Designing a minibinder against a bacterial peptidase C39 family protein

A strand tyrosine marks this site on the target, a bacterial peptidase C39 family protein, where isoleucines and lysines supply both nonpolar surface and positive charge. The structures and binding effects described here are inferred by computation, and none has been observed experimentally.

Target sequence: MMTLSPLFLKAEFVVKSYQEIKNEKVIRQNYEESCGAASLATLINILDDSNLTELDLLKAMSGQQLYTDMVSFADLNDAVKKLGFQSKSYKIDRKILESIMSVPILVKIEDDPRFPHFVVIINHKGNYLQIFDPSYGEYISSKREFYSVWDRYNKGGFALIINPKKQLKDYKLNLPKSLNFEIEHFGF

Starting binder, 90 residues: PDPDDDEVERMSAIDLAMIIFLYYVRNNGDDDDEDVQQVYALLQRARDDDDGDDVDEFIEAMDELIEEAKNEDLKEFLRQLRDIIEEAKQ

Modelled complex:
């Protein structure tokens, strides 16, 4: 019988827990009103293999009153520009969102209408999408539940999308090689 | 009224095309390809034109680039992108 030696066990595979995998790409917020900074760091880190932190984004927004006011999309776009990227913010309907697959975008959701929250999402074919939430980590949501907090009145939801303005070769894009959750992976 | 309403834009068909194209190039990875660079340049010009949201002119230019492209996988992608843009122009 071939048994595992003590040496092999000490050189074991690095096994990531579900919670560690769930949080690997998410920059977690450390303040109640810093979800925009944390989500923007998450977005840029997915797109450009940057190792940005929440603090890096708070510094980029240093003229903002981050502890007393929720940042606006203008504040977020200005921070993106200071960091050497270009973005635009949109109000998009559900049909447009369905055309944007495997693309990380920053969105504003309103679980409680008085307390808006910023997260990063990646849309997928089917009835589910991926959320990178600075408060809760990464999770899968049904599109029905997502629409109820992102586009409650079916008049469009808000999104910030990073778009290149200069030649593609001048960006250090590091998108995950496979962001597609197919139907055989639903439930995760 | 949400103050963010004043800070957002309506997404044009050209903006949508740029987003889809960017992520195609990153997933299929040859940003040095001359055909890829020509498509990107077309998208940038179309985006920068204030009245250049004439999707038909963009589609005509895209059709010429598709005809001239040397990479068959790129040609197939550009045909699909063209169809998405044509549907989005409504």
């Amino acid at each position: 019988m071939m048994t595992l030696s003590p040496l092999f066990l000490k050189a074991e595979f690095v096994v990531k827990s579900y919670q560690e995998i769930k949080n690997e790409k998410v920059i977690r917020q450390n303040y109640e009103e810093s979800c925009g900074a944390a989500s923007l760091a998450t977005l840029i880190n997915i797109l450009d293999d940057s190792n940005l932190t929440e603090l890096d984004l708070l510094k980029a927004m240093s003229g903002q009153q981050l502890y007393t006011d929720m940042v606006s999309f203008a504040d977020l776009n200005d921070a993106v520009k200071k960091l050497g990227f270009q973005s635009k913010s949109y109000k998009i309907d559900r049909k447009i969102l369905e055309s944007i697959m495997s693309v990380p975008i920053l969105v504003k959701i309103e679980d409680d209408p008085r307390f808006p929250h910023f997260v990063v999402i990646i849309n997928h074919k089917g009835n589910y999408l991926q959320i990178f939430d600075p408060s809760y980590g990464e999770y899968i949501s049904s599109k029905r539940e997502f629409y109820s907090v992102w586009d409650r009145y079916n008049k469009g939801g808000f999104a910030l999308i990073i778009n290149p303005k200069k030649q593609l070769k001048d960006y250090k894009l590091n998108l995950p090689k496979s962001l597609n959750f197919e139907i055989e992976h639903f439930g995760f | 009224p949400d103050p963010d309403d004043d800070e957002v834009e309506r997404m044009s068909a050209i903006d949508l095309a740029m987003i889809i194209f960017l992520y195609y190039v990153r997933n299929n990875g040859d940003d040095d390809d001359e055909d890829v660079q020509q498509v990107y340049a077309l998208l940038q010009r179309a985006r920068d034109d204030d009245d250049g949201d004439d999707v038909d002119e963009f589609i005509e230019a895209m059709d010429e680039l598709i005809e001239e492209a040397k990479n068959e996988d790129l040609k197939e992608f550009l045909r699909q992108l063209r169809d998405i843009i044509e549907e989005a122009k409504q």

The binder's first helix lies by target F73 and F158, the following loop runs along target S89, Y90 and K91, and helix 2 stretches from target I96 toward L173. Each round makes one substitution in the parent, the best design so far, and is judged against it.

1. F21R replaces a helix 2 phenylalanine that only grazes target L168. It appears to impair binding severely, and the complex can no longer be placed reliably. So marginal a contact hardly explains this; the ring may instead support the binder's own fold.

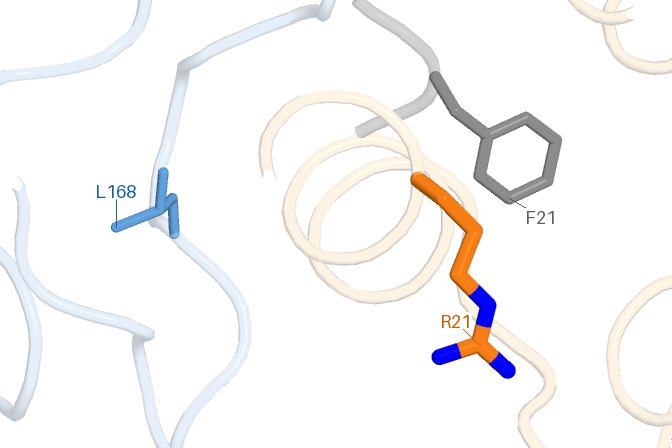
F21R beside target L168, with the old side chain in gray, the new one in orange and target residues in blue. These views use one predicted model apiece and draw its polar contacts as dashes; the text counts only contacts that most of the models share.

2. V25F enlarges a helix 2 valine that rests against target L168. The variant is predicted to match the parent's affinity and is not kept. The ring meets the same leucine, so the added bulk finds no new partner.

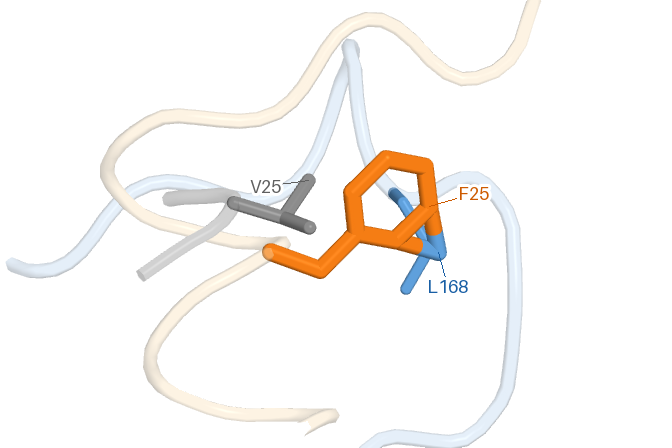
V25F with target L168.

3. Y23L changes a helix 2 tyrosine lying against target L47, V103, P104 and L175. There is reason to expect much weaker binding, and no dependable binding mode emerges. Leucine is nonpolar too, but probably lacks the reach and broad face needed to span this patch.

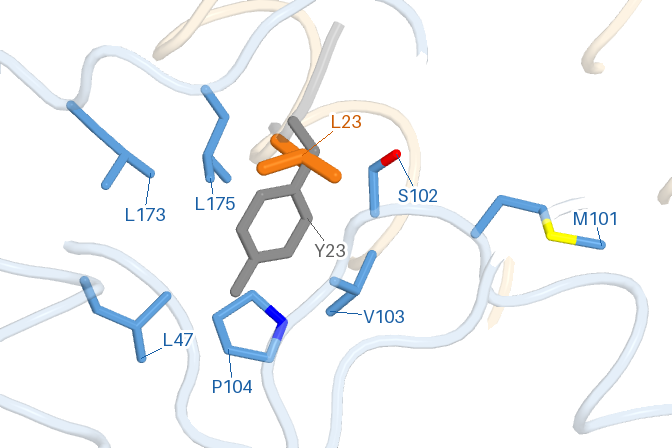
Y23L with target L47, V103, P104, L175 and their neighbors.

4. M11E alters the loop methionine that nestles among target Y90, I92 and I100. With glutamate here, predicted affinity falls sharply and the binder's placement becomes uncertain. The likely cost is stripping water from a carboxylate to bury it among uncharged side chains.

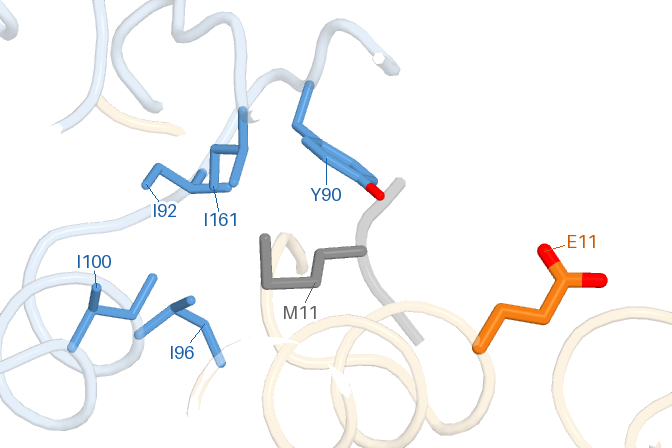
M11E, laid onto the parent's pose, with target Y90, I92, I96, I100 and I161.

5. D4N neutralizes a helix 1 aspartate that touches target F73 and F158 and forms a salt bridge with K108. Relative to the parent, the variant is modelled as an equivalent binder. The asparagine contacts target S72 instead, and the bridge from binder D5 to target K91 also goes. These ion pairs seem to contribute little net binding, as is common near solvent.

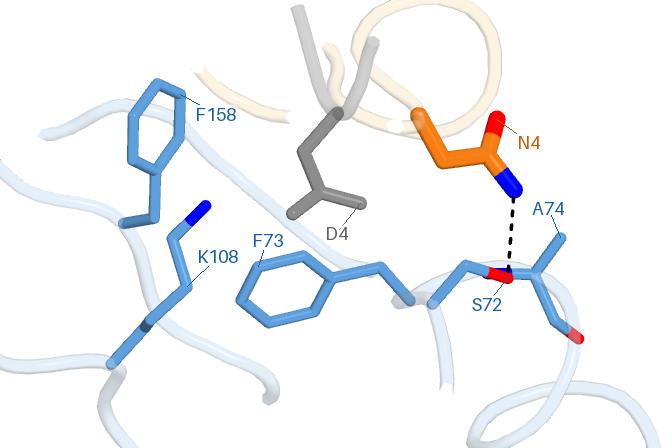
D4N with target S72, F73, A74, K108 and F158.

6. Y23E puts an acid in place of the tyrosine that covers target L47, V103, P104 and L175. It appears to impair binding, though less drastically than leucine does. The glutamate leaves that patch for target M101, while binder I19 picks up target I100. Both replacements suggest that the aromatic ring matters, although the contacts do not say why glutamate is the milder one.

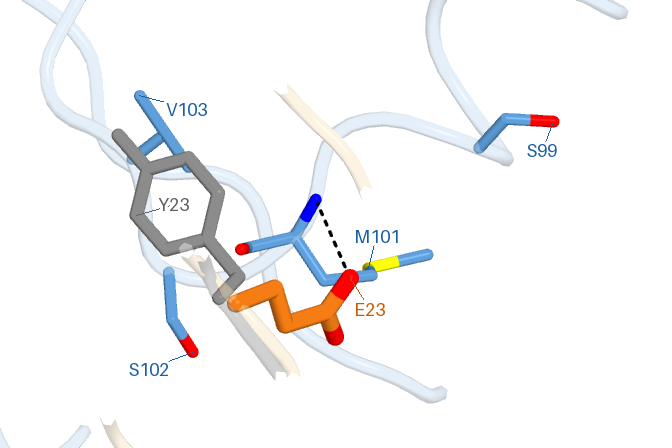
Y23E with target S99, M101, S102 and V103, the parent binder laid onto the new pose.

7. D15Y replaces a helix 2 aspartate that pairs with target K88 and leans on Y90. The prediction is a large loss of affinity, with no trustworthy arrangement of the complex. Losing the charge, crowding target Y90 with another ring, or both could be responsible.

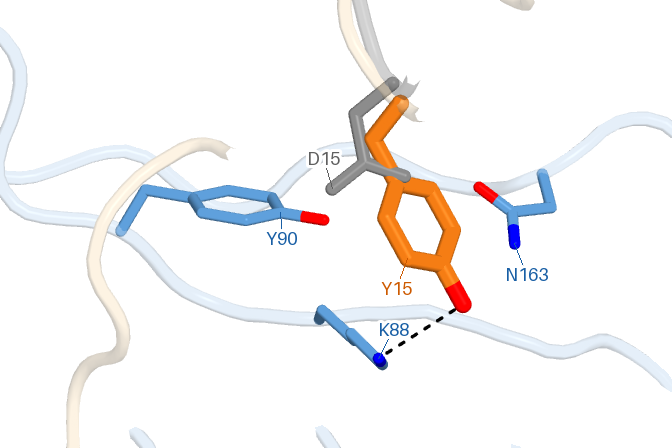
D15Y with target K88, Y90 and N163.

8. M11L returns to the methionine among target Y90, I92 and I100. There is reason to expect binding that is neither stronger nor weaker, so the starting design remains the parent. Leucine keeps Y90 and I92 but loses I100. Taken with glutamate, this suggests that nonpolar character matters more here than exact shape.

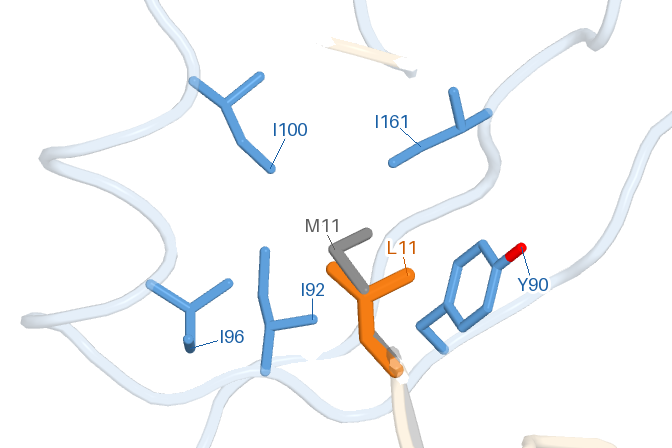
M11L with target Y90, I92, I96, I100 and I161.

9. A88L enlarges a helix 5 alanine that makes no consistent contact with the target. With leucine here, predicted affinity rises, and this variant becomes the parent. The leucine reaches target K95 and I96, plausibly extending the nonpolar contact beside binder L16. The pose also shifts. Binder M11 gains a backbone hydrogen bond with target K91, and binder R10 bonds to the backbone of target K155 while approaching the like charge of K91. Binder E7 loses its bonds to the target backbone at F73 and A74, and binder E9 its bond to target S89. The benefit may therefore come partly from reseating the binder.

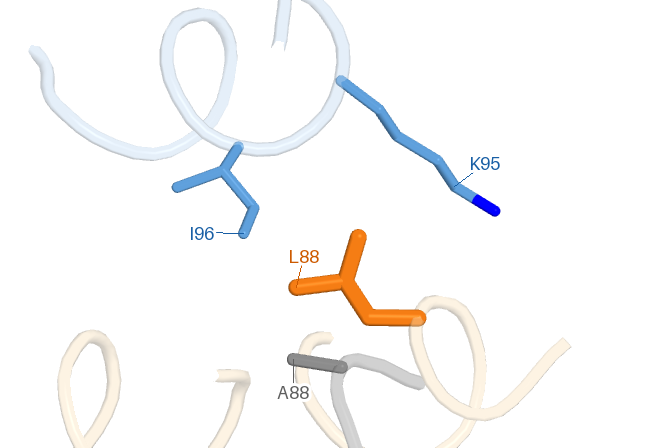
A88L with target K95 and I96.

10. I20L rearranges a helix 2 side chain that just brushes target S99 and F188. Relative to the parent, the variant is predicted to be a better binder, and it is carried forward with A88L. The leucine only skims target S99 and I100, and binder D2 is no longer near the like charge of target E110. These small changes do not clearly explain the gain; leucine's greater preference for a helix may contribute.

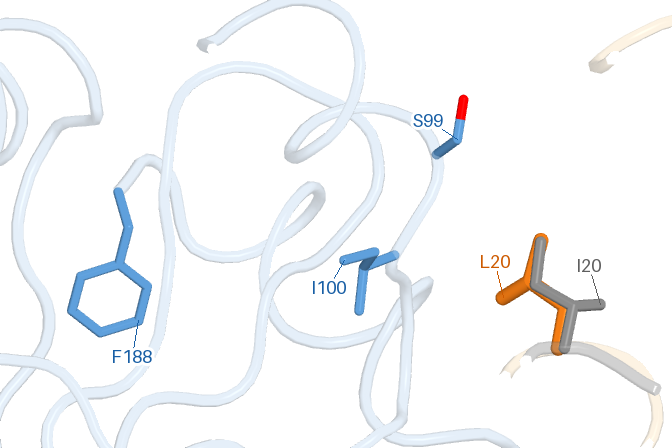
I20L with target S99, I100 and F188.

11. L22Q makes a helix 2 residue polar where it meets target P164. It appears to have no effect on binding and is set aside. Glutamine still lies against the proline, suggesting that its methylenes suffice for this contact.

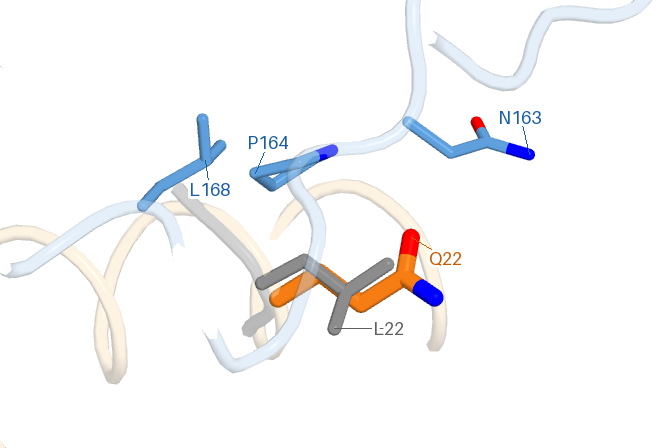
L22Q with target N163, P164 and L168.

12. I19V trims a helix 2 isoleucine that contacts target I161. Computed affinity stays level with the parent's. Valine keeps the contact, so the extra carbon seems dispensable. A salt bridge also forms between binder R10 and target D93, without a net gain.

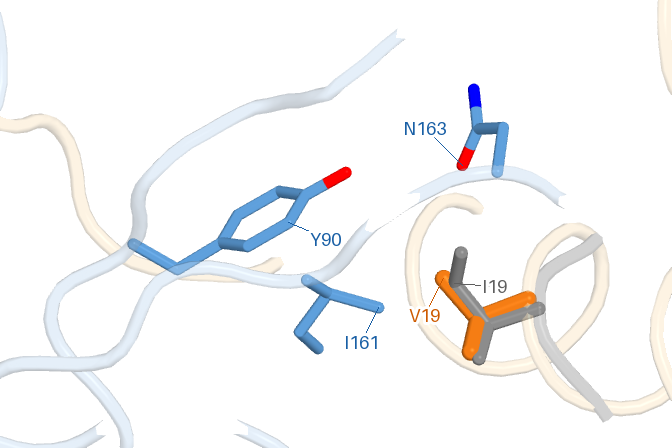
I19V with target Y90, I161 and N163.

13. D51Y changes a loop aspartate that has no lasting contact with the target. Binding is expected to be much as before. The tyrosine finds no partner either, presumably because it lies too far from the interface.

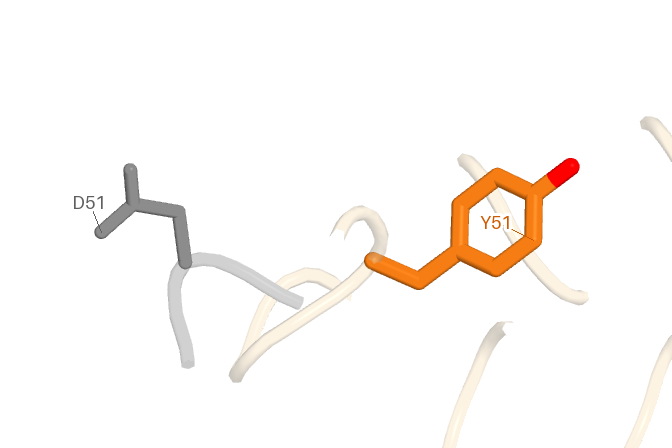
D51Y, with the parent binder laid onto the new pose and no target residue near enough to draw.

14. R45G removes a helix 3 side chain that stays clear of the target. With glycine here, predicted affinity holds. The position remains out of contact, and the bridge from binder R10 to target D93 again appears without benefit. Glycine usually destabilizes a helix, but no penalty is evident.

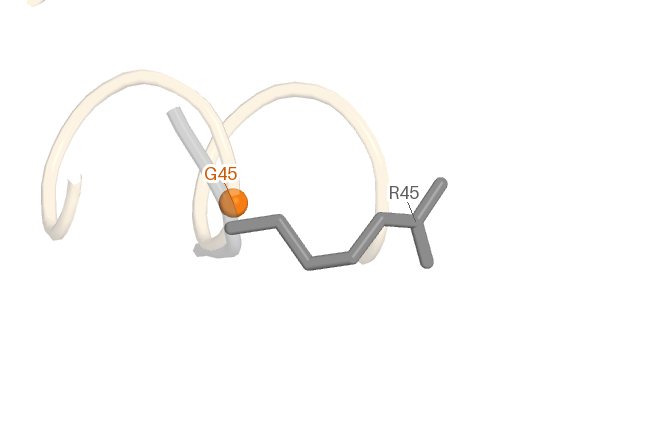
R45G, with no target residue close enough to show.

15. P3T replaces a helix 1 proline that touches target M70. The variant is modelled as binding about as well as the parent. Threonine lets go of M70, and binder D5 gives up target K91 to take over target K108 from binder D4. This acidic stretch seems able to trade partners at little cost.

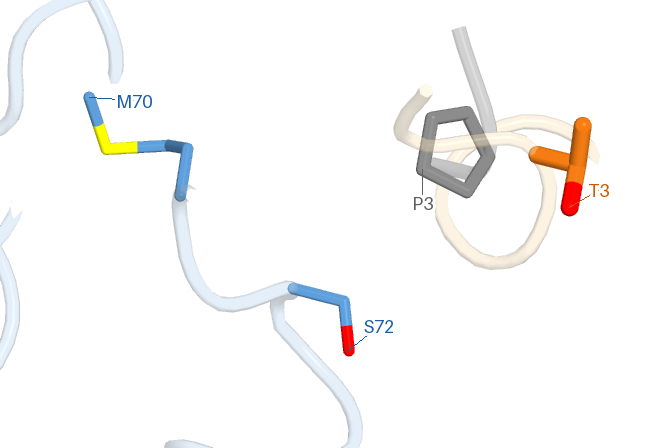
P3T with target M70 and S72.

16. R26W changes a helix 2 arginine that, in the current parent, hydrogen bonds to the backbone of target L47 and lies against L47, Y171 and L173. It appears to leave binding unchanged, and arginine stays. Tryptophan spreads over target P164 and the stretch from L168 to L173, but gives up L47. The broader contact may merely offset what is lost.

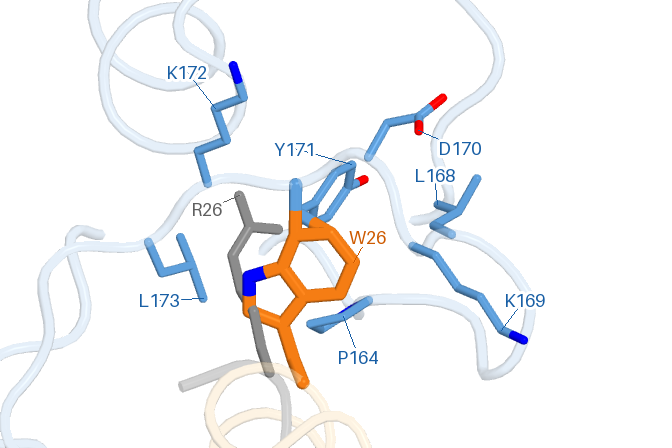
R26W with target P164 and L168 through L173.

17. L88W enlarges the helix 5 leucine that sits against target K95 and I96. The prediction is a loss of affinity, so leucine stays. Tryptophan retains I96 but not K95. Alanine apparently falls short of this surface, while a rigid indole may be too bulky to fit it as leucine does.

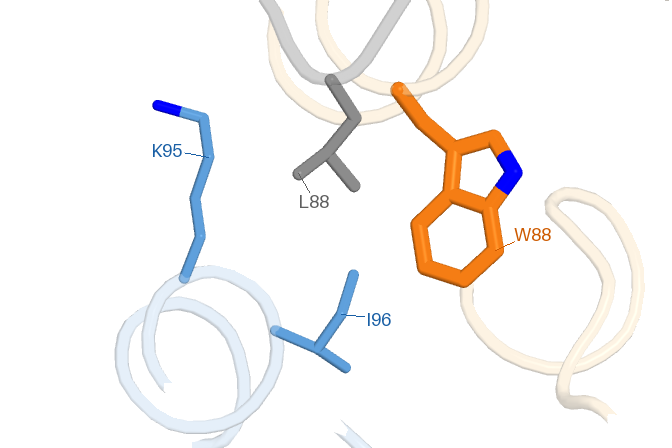
L88W with target K95 and I96.

18. E87K reverses the charge of a helix 5 residue whose backbone hydrogen bonds to target K95. There is reason to expect no real change in binding, and the parent stands. The lysine makes no persistent target contact, suggesting that neither the bond nor the negative charge contributes much.

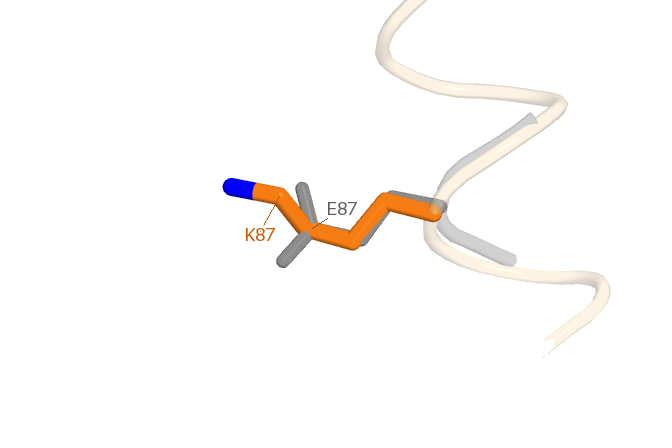
E87K, with no target residue within drawing range.

The best design comes from round 10 and carries A88L and I20L. It is predicted to bind far better than the starting design, with a confidently modelled interface.

Final binder: PDPDDDEVERMSAIDLAMILFLYYVRNNGDDDDEDVQQVYALLQRARDDDDGDDVDEFIEAMDELIEEAKNEDLKEFLRQLRDIIEELKQ

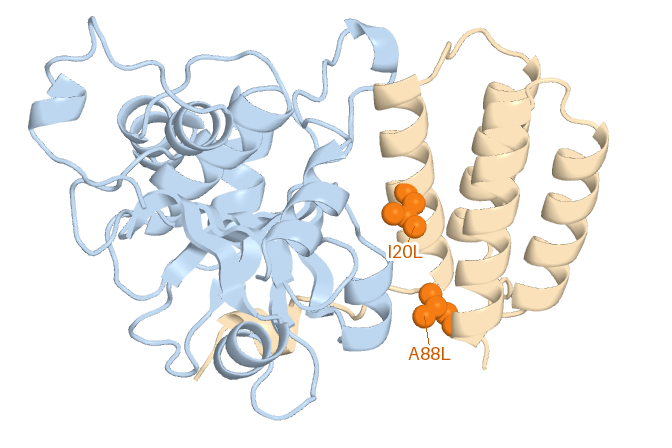
The final complex, with the target in pale blue, the binder in pale orange and the side chains that differ from the start as orange spheres.

For this target, the predictions favor well-fitted nonpolar side chains over sheer bulk. Binder position 11 wants methionine or leucine against target Y90 and I92, and position 23 wants its tyrosine against target L47 and V103. Position 88 does best with the intermediate size of leucine against target K95 and I96, and position 20 prefers leucine to isoleucine. Binder D15, beside target Y90, and binder F21 are worth keeping, although each is tested with only one replacement. Binder positions 3, 4, 19, 22, 25, 26 and 87 tolerate the changes tried, as do the noncontacting 45 and 51. The predictions argue against an acid at 11, leucine or glutamate at 23, arginine at 21, tyrosine at 15 and tryptophan at 88.